Biochemist: The target is the bacterial divalent-cation tolerance protein CutA: MPYVIILVTTSSKEEAEKIGETIVKEKLAASANIIPSIRSFFFWKTKFYDINEALVIFNTRAELWERVKTRITALHSYELPEIIALPIIAGSDKFFNWIEENTLSPSSVSFIPRDKKETGEDRG

The starting minibinder is: MERESEEERRQRERREAARRALREFIRENPELVRDLAEAGRDYAFYRILAAYLREPGGERLLVDKAFFREARRRIREAAAR

Backbone model:
Amino acid sequence: MPYVIILVTTSSKEEAEKIGETIVKEKLAASANIIPSIRSFFFWKTKFYDINEALVIFNTRAELWERVKTRITALHSYELPEIIALPIIAGSDKFFNWIEENTLSPSSVSFIPRDKKETGEDRG
Amino acid sequence: MERESEEERRQRERREAARRALREFIRENPELVRDLAEAGRDYAFYRILAAYLREPGGERLLVDKAFFREARRRIREAAAR
């Protein structure tokens, strides 16, 4: 539940690099792995296509999925890009802690419960 | 006195090259143009068109959302003829 990889296909290495760098710098993902050249096979309208594309792979927290999707859609050259998330079903605690440390998290950075704050501080 | 930066000039030239490539693509690929005209906003439209507009040797044509909207319109017009 808490962690995902996100796969984004782009038309070029340069696009993959731009998206990957931006998302990581904005702390929307802990890392981006760029595969600068992939070979894509698919059928469409009964015809076979063999084209070159690029791929970026992100590691992040599942709760950031909607924000990541929205941001990548804004950056991507396609109007309806292929963006999918796959759950990370297992990983080391150290790896998951690293993802937490390197992504935006209201609960880990700046959240202060409103009820607790008002109750505790009035006694001051 | 507002001269275009080197990066801005490169981007403009790449957009112009993409538009020239689109015209040539439409002229030379009538069957694929008919298929693409029916794609609407299907993911296949973008990935196939972008692949055909790449120059040999890896040079990048500047494509973005505005370019793809223009391309879809022109492809539909060409297929209707």

Structural biologist: Every structure here, and every verdict on whether a change helps or hurts binding, is computed rather than measured.

Biochemist: The first design makes Tyr43His, Val63Ile and Phe68Thr in the binder. Tyr43 rests on the target's Tyr78 and Glu82, Val63 grazes its Ser77, and Phe68 lies against Ser77 and Tyr78. True or false: these changes strengthen binding.

Structural biologist: False; predicted binding gets much weaker, and no reliable pose emerges. Shrinking both aromatic side chains beside target Tyr78 probably removes useful packing.

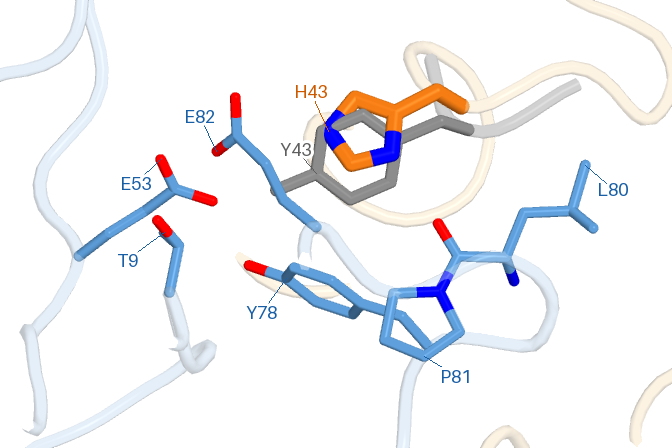
Tyr43His near target Tyr78, Pro81 and Glu82, with the old side chain gray, the new one orange and target residues blue. Throughout, dashed lines are the polar contacts of just the one model drawn; the discussion ignores those that don't recur across predictions.

Biochemist: Asp64 brushes target Ser77, and Arg69 forms a salt bridge with target Glu79. Is Asp64Leu with Arg69Asn an upgrade?

Structural biologist: No, it's a large predicted downgrade, with the binder's placement uncertain. Asparagine is short and neutral, so losing the salt bridge may contribute.

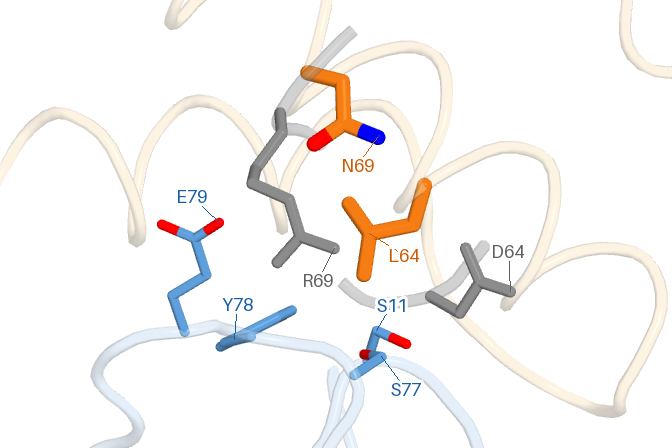
Arg69Asn and Asp64Leu, laid onto the earlier pose, near target Ser77, Tyr78 and Glu79.

Biochemist: Ala44 sits against target Trp44, and Ala51 against target Ile51. How would you tag Ala44Pro plus Ala51Gly: better, worse or a tie?

Structural biologist: Worse, by a wide predicted margin, and without a dependable complex. Proline and glycine both tend to destabilize helices, and here both land in the binder's third helix, which faces the target.

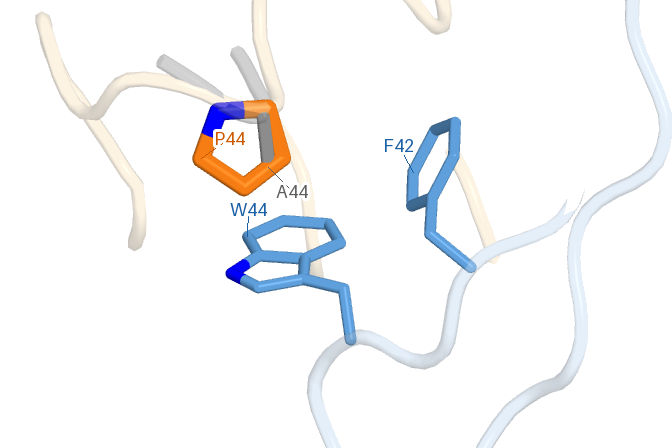
Ala44Pro beside target Phe42 and Trp44.

Biochemist: Asp35 touches the target's Trp44 and Lys45 and pairs with its Lys47; Leu36 also touches Trp44. Would ordering Asp35Ala with Leu36Met give me a better binder?

Structural biologist: No, a worse one, by prediction. Both new residues keep the packing, but the Lys47 salt bridge goes, as does the one from binder Glu38 to target Lys45. Other contacts shift both ways. Weaker charge pairing could explain the decline.

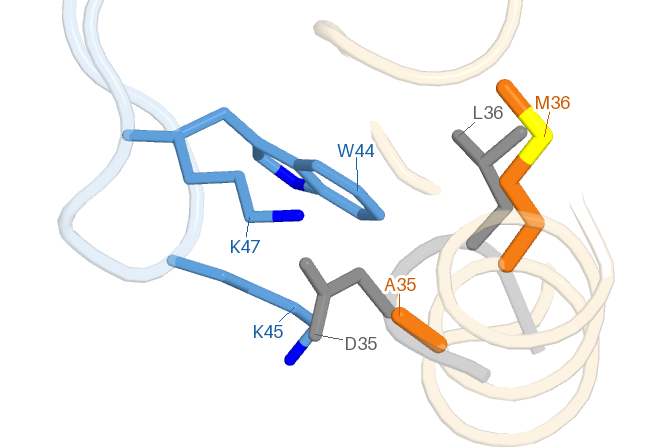
Asp35Ala and Leu36Met near target Trp44, Lys45 and Lys47.

Biochemist: Next come Leu36Ile and Ile48Phe. Leu36 meets target Trp44, while Ile48 nestles among target Phe42, Trp44 and Tyr49. How does this design bind compared with the current lead?

Structural biologist: Far more weakly, the prediction says, and it finds no convincing position. Isoleucine may already fill the space among those aromatic residues, leaving too little for another ring.

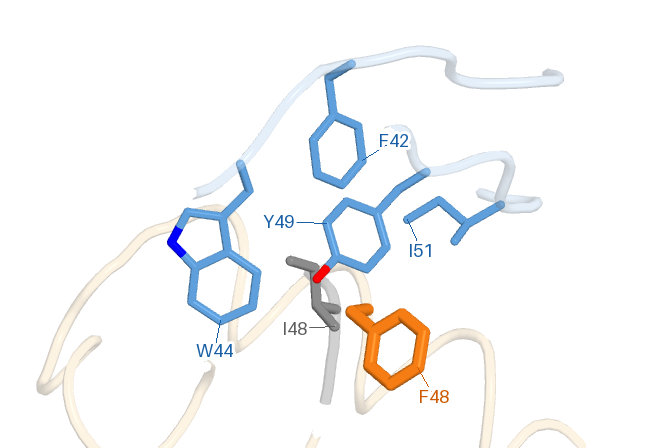
Ile48Phe among target Phe42, Trp44, Tyr49 and Ile51.

Biochemist: Where does a design with Glu38Phe, Ala44Ile and Ala50Asn stand? Glu38 pairs with target Lys45, Ala44 contacts target Trp44, and Ala50 just reaches target Ser11 and Tyr78.

Structural biologist: Far behind the current lead, as modelled. Ile44 touches target Phe42 as well as Trp44, and Asn50 hydrogen-bonds to the Ser11 backbone, but Phe38 finds no lasting partner. Binder Arg47 also leaves target Ile51, and Arg41 leaves target Leu80. The added contacts apparently don't offset the lost salt bridge and possible crowding.

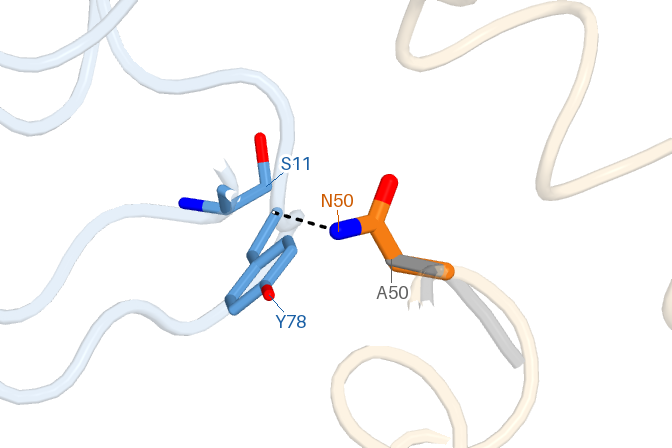
Ala50Asn near target Ser11 and Tyr78.

Biochemist: Leu32 leans on target Tyr49, and Ala44 on target Trp44. True or false: Leu32Phe with Ala44Leu strengthens binding.

Structural biologist: False; computed binding falls sharply, and the pose is unresolved. Both side chains grow, which may overfill the space against those target rings.

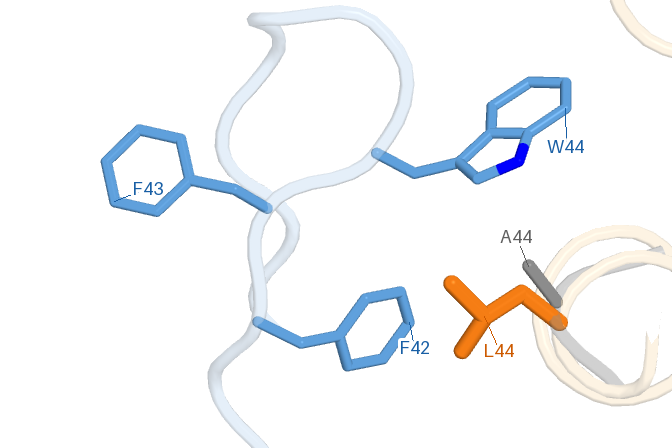
Ala44Leu beside target Phe42, Phe43 and Trp44.

Biochemist: Is Glu31Met with Val63Gln an upgrade? Glu31 only skims target Lys47, and Val63 target Ser77.

Structural biologist: No, it's predicted to be a major downgrade, with no trustworthy pose. Such slight contacts don't explain that.

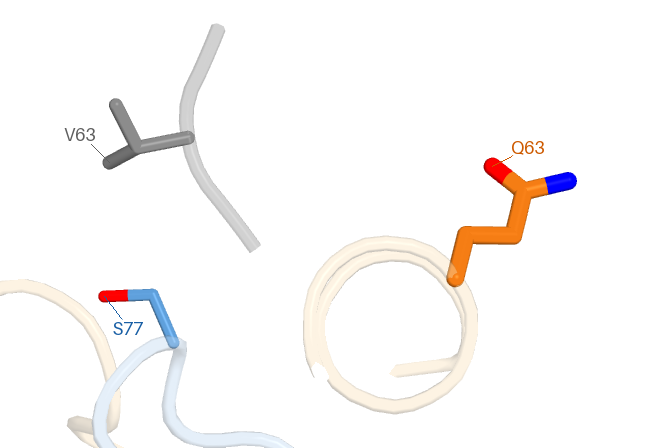
Val63Gln, laid onto the earlier pose, near target Ser77.

Biochemist: Ala39 touches target Trp44. Tyr46 lies on target Tyr78 and Glu79, hydrogen-bonding to the latter. Better, worse or a tie for Ala39Phe plus Tyr46Gln?

Structural biologist: Much worse, in the prediction. Phe39 meets target Lys45 instead of Trp44. Gln46 keeps both neighbours and bonds to the Glu79 backbone. Binder Arg47 gains a hydrogen bond to target Ser40 but leaves Ile51, while Arg41 loses target Glu79 and Leu80. Perhaps phenylalanine can't fit where alanine did, and glutamine covers less than tyrosine.

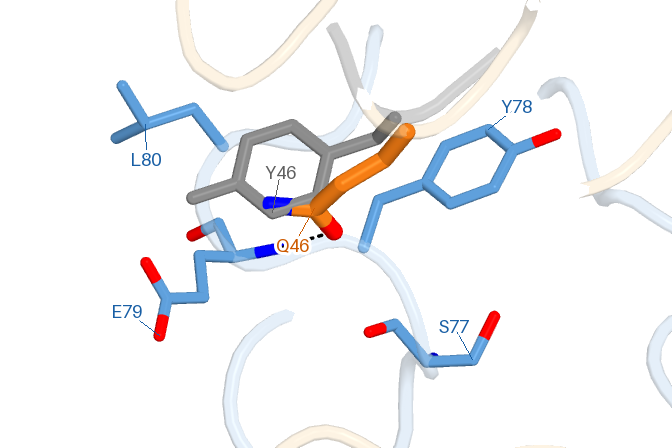
Tyr46Gln near target Tyr78, Glu79 and Leu80.

Biochemist: Consider Leu36Ala, Tyr43Gly and Arg47Met. Leu36 contacts target Trp44, and Tyr43 target Tyr78 and Glu82. Arg47 spans target Phe42, Ile51 and Tyr78 and forms a salt bridge with Glu53. Would ordering this get me a better binder?

Structural biologist: No, expect a far worse one, which the prediction can't place with confidence. Stripping away that much packing surface along with a charge pair is the likely cause.

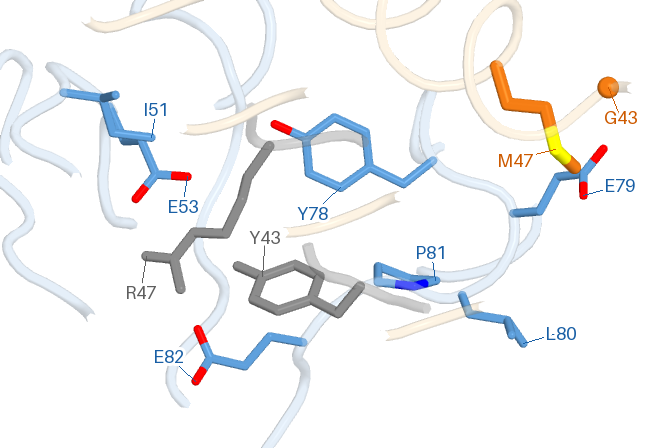
Arg47Met and Tyr43Gly, laid onto the earlier pose, near target Ile51, Glu53, Tyr78 and Glu82.

Biochemist: Now Arg41Pro, Asp42Ser and Val63Leu, all in binder loops. Arg41 pairs with target Glu79 and touches Leu80, Asp42 hydrogen-bonds to target Trp44, and Val63 grazes target Ser77. How does this bind against the current lead?

Structural biologist: More tightly, by prediction, so it becomes the current lead. Pro41 and Ser42 only brush target Leu80, and Leu63 still just reaches Ser77. Binder Tyr43, Tyr46 and Ala50 gain packing on target Pro81, Leu80 and Tyr78, respectively, though Arg47 loses some on Glu53. The reshaped loop may seat the third helix better, but no single change can be credited.

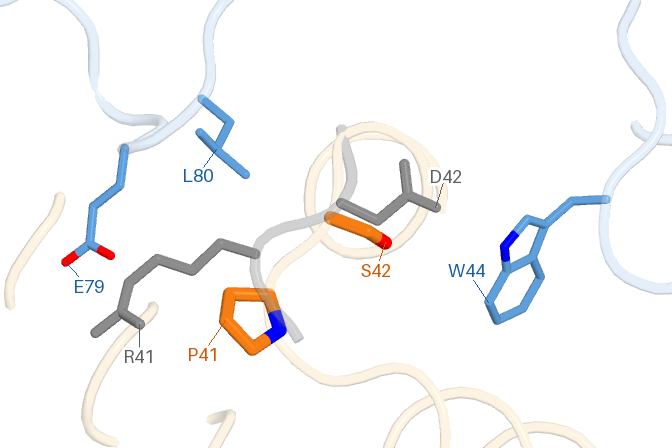
Arg41Pro and Asp42Ser near target Trp44, Glu79 and Leu80.

Biochemist: Building on that, where do Asp64Glu and Phe68Trp put us? Asp64 is at the edge of target Ser77, and Phe68 covers Ser77 and Tyr78.

Structural biologist: Far behind, computationally, with no credible complex. Both changes look conservative, but tryptophan may be too broad here. With threonine also in a poor design, position 68 may need something close to phenylalanine's size.

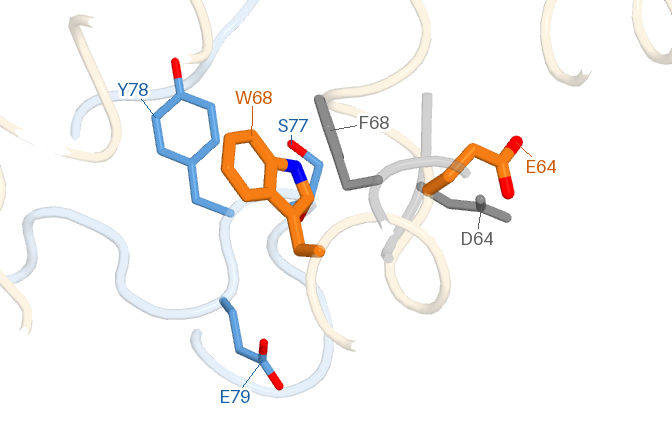
Phe68Trp and Asp64Glu near target Ser77, Tyr78 and Glu79.

Biochemist: Asp35 lies against target Trp44 and Lys45, Ile48 sits among target Phe42, Trp44 and Tyr49, and Tyr52 skims Tyr49. True or false: Asp35Tyr, Ile48Val and Tyr52Val together strengthen binding.

Structural biologist: False; modelled binding is much weaker, and the docking is uncertain. Valine may underfill position 48, while Tyr35 removes a negative charge near the target's lysines.

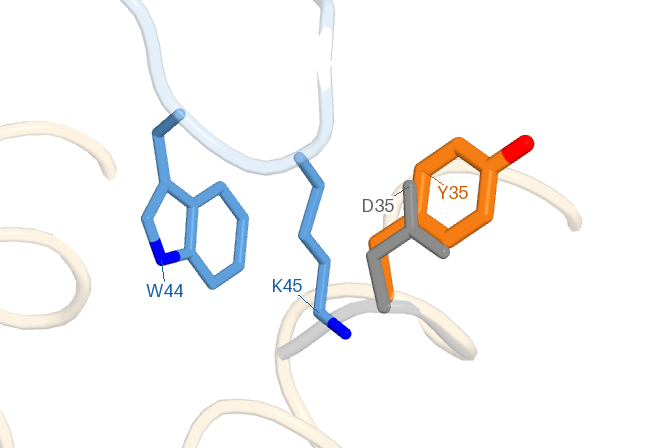
Asp35Tyr, laid onto the earlier pose, beside target Trp44 and Lys45.

Biochemist: Is Leu36Phe with Arg60Gly and Arg76Glu an upgrade? Leu36 contacts target Trp44, and neither arginine consistently touches the target.

Structural biologist: Yes, a predicted upgrade, and all three carry forward. Phe36 rests on Trp44, while Gly60 and Glu76 stay clear. Binder Arg47 regains its packing on target Glu53, and Ala50 loses target Tyr78. A phenyl ring plausibly suits the tryptophan's flat face, though the other changes could act through the binder's fold or charge.

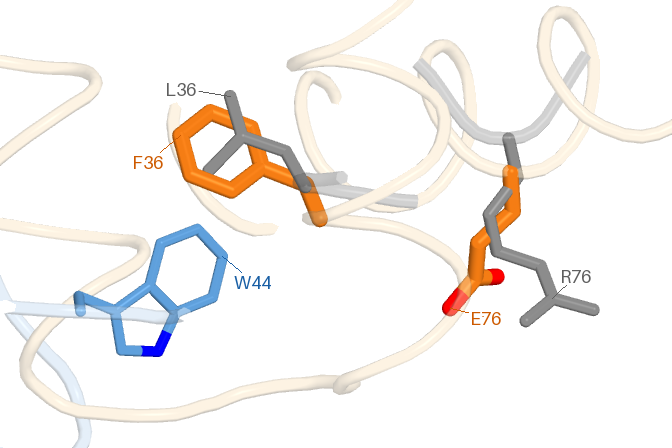
Leu36Phe and Arg76Glu, with target Trp44.

Biochemist: In the current lead, Arg14 pairs with target Glu14, Ala51 touches target Ile51, and Arg54 contacts target Ser11 and Ser12, hydrogen-bonding to Ser11. Better, worse or a tie for Arg14Lys, Ala51Glu and Arg54Gln?

Structural biologist: Far worse, as computed, with no settled pose. Glutamate would press a charge against the nonpolar Ile51, and the shorter replacements for the arginines may not reach their partners.

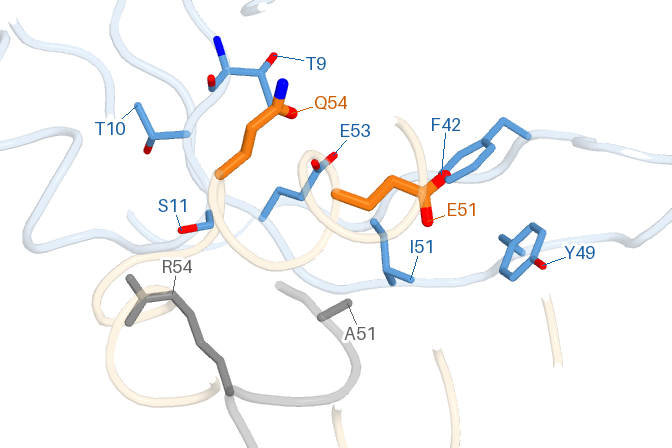
Arg54Gln and Ala51Glu, laid onto the earlier pose, near target Ser11, Ile51 and Glu53.

Biochemist: Neither Ala17 nor Phe67 makes lasting contact with the target. Would ordering Ala17Leu with Phe67Ile give me a better binder?

Structural biologist: Yes, a better one is predicted, and it becomes the current lead. Neither new residue engages the target, and binder Asp35 loses a salt bridge to target Lys47. The contacts don't explain the gain; packing within the binder might.

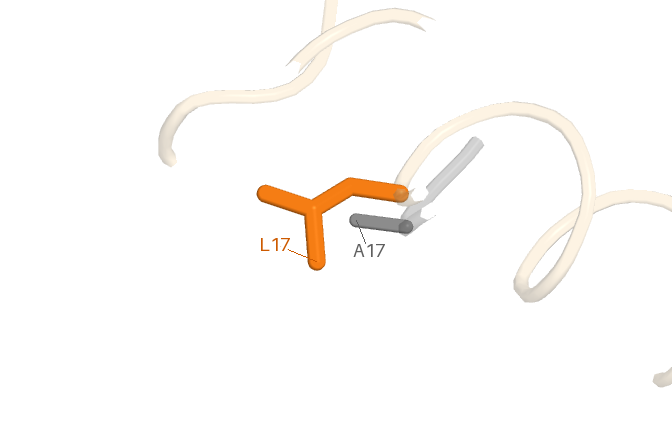
Ala17Leu, with no target residue close enough to be drawn.

Biochemist: Ala39 and Ala44 both sit against target Trp44. How does Ala39Val with Ala44Leu compare in binding?

Structural biologist: It is predicted to bind much more weakly. Both keep Trp44, with Val39 adding target Lys45 and Leu44 adding target Phe42, while binder Arg14 loses its salt bridge to target Glu14. The extra bulk may hold the helices away from their best position, even as it adds contacts.

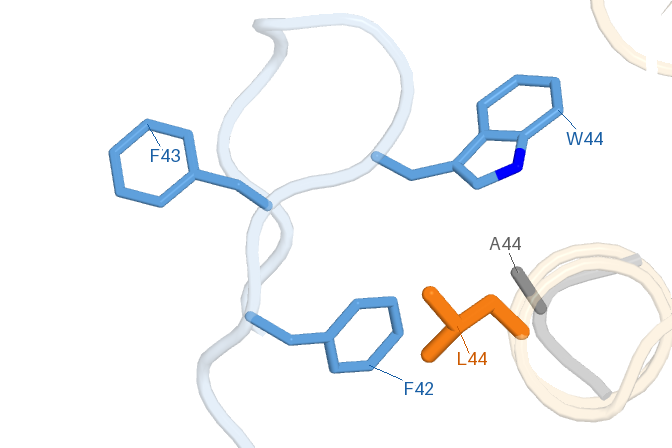
Ala44Leu against target Phe42, Phe43 and Trp44.

Biochemist: Phe36, Ala44 and Ile48 all meet target Trp44, and Ile48 also meets Phe42 and Tyr49. Where does Phe36His with Ala44Arg and Ile48Lys stand?

Structural biologist: Far behind the current lead in the predictions, without a reliable binding mode. Polar and charged groups would be costly to bury on this aromatic patch, and the target's nearby lysines may repel the new positive charges.

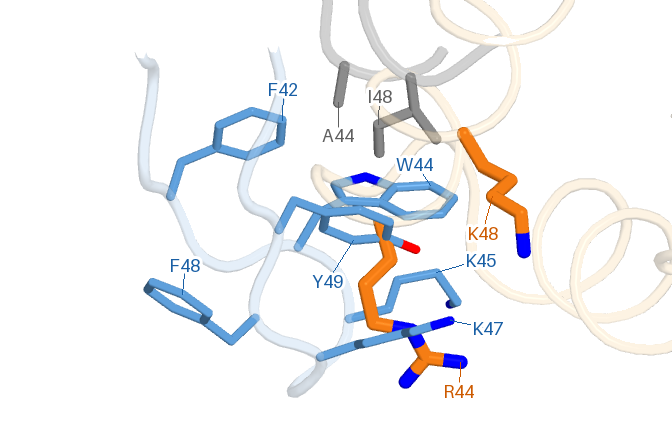
Ile48Lys and Ala44Arg, laid onto the earlier pose, near target Phe42, Trp44, Lys45, Lys47 and Tyr49.

Biochemist: Arg14 pairs with target Glu14, and Pro41 brushes target Leu80. Arg47 pairs with target Glu53 while lying across Phe42, Ile51 and Tyr78. True or false: Arg14Phe, Pro41Ile and Arg47Gln strengthen binding.

Structural biologist: False; predicted binding drops steeply, and the binder's position is unclear. Neither arginine replacement can form a salt bridge, and isoleucine may loosen the loop that proline constrains.

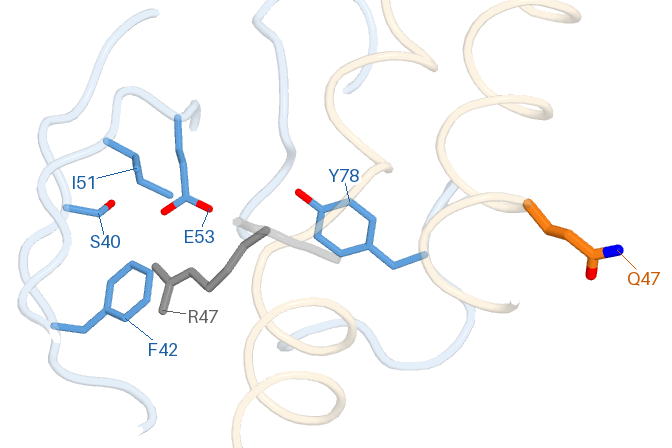
Arg47Gln, laid onto the earlier pose, near target Phe42, Ile51, Glu53 and Tyr78.

Biochemist: Which design is best overall?

Structural biologist: The one combining Ala17Leu, Leu36Phe, Arg41Pro, Asp42Ser, Arg60Gly, Val63Leu, Phe67Ile and Arg76Glu. It is predicted to bind far better than the start, with a confidently modelled interface.

Its sequence is: MERESEEERRQRERRELARRALREFIRENPELVRDFAEAGPSYAFYRILAAYLREPGGEGLLLDKAIFREARRRIEEAAAR

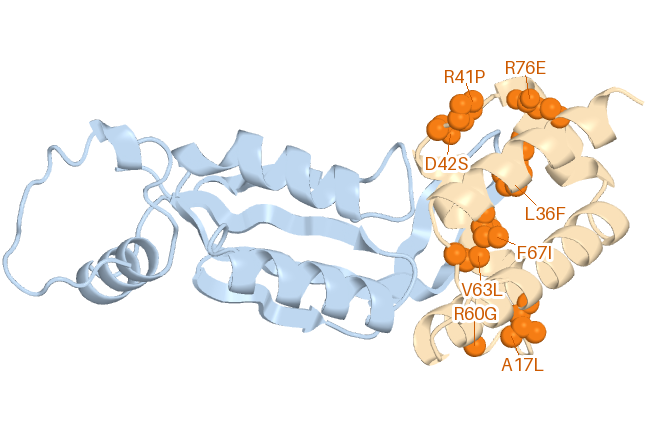
The final complex, with the target pale blue, the binder pale orange and side chains that differ from the start as orange spheres.

Biochemist: So what does this target want from a binder?

Structural biologist: The changes came in groups, so preferences at single positions are inferences. On the target's aromatic patch of Phe42, Trp44 and Tyr49, the predictions favor a close nonpolar fit: phenylalanine at binder position 36, isoleucine at 48 and small alanines at 39 and 44. Another alanine at 51 faces target Ile51, and Asp35 lies beside target Trp44 and Lys45.

Along the target's loop from Ser77 to Glu82, they favor the binder's aromatic Tyr43, Tyr46 and Phe68, with Lys65 hydrogen-bonding to the backbone of target Thr73, His76 and Tyr78. Binder arginines at 14, 47 and 69 pair with target Glu14, Glu53 and Glu79, respectively, and Arg54 hydrogen-bonds to target Ser11. The loop with Pro41 and Ser42 is favored despite giving up direct polar contacts.

The predictions argue against enlarging those alanines, resizing Ile48 or Phe68, burying charge on the aromatic patch, removing the arginines' pairing with those glutamates, or putting helix breakers in the binder's third helix.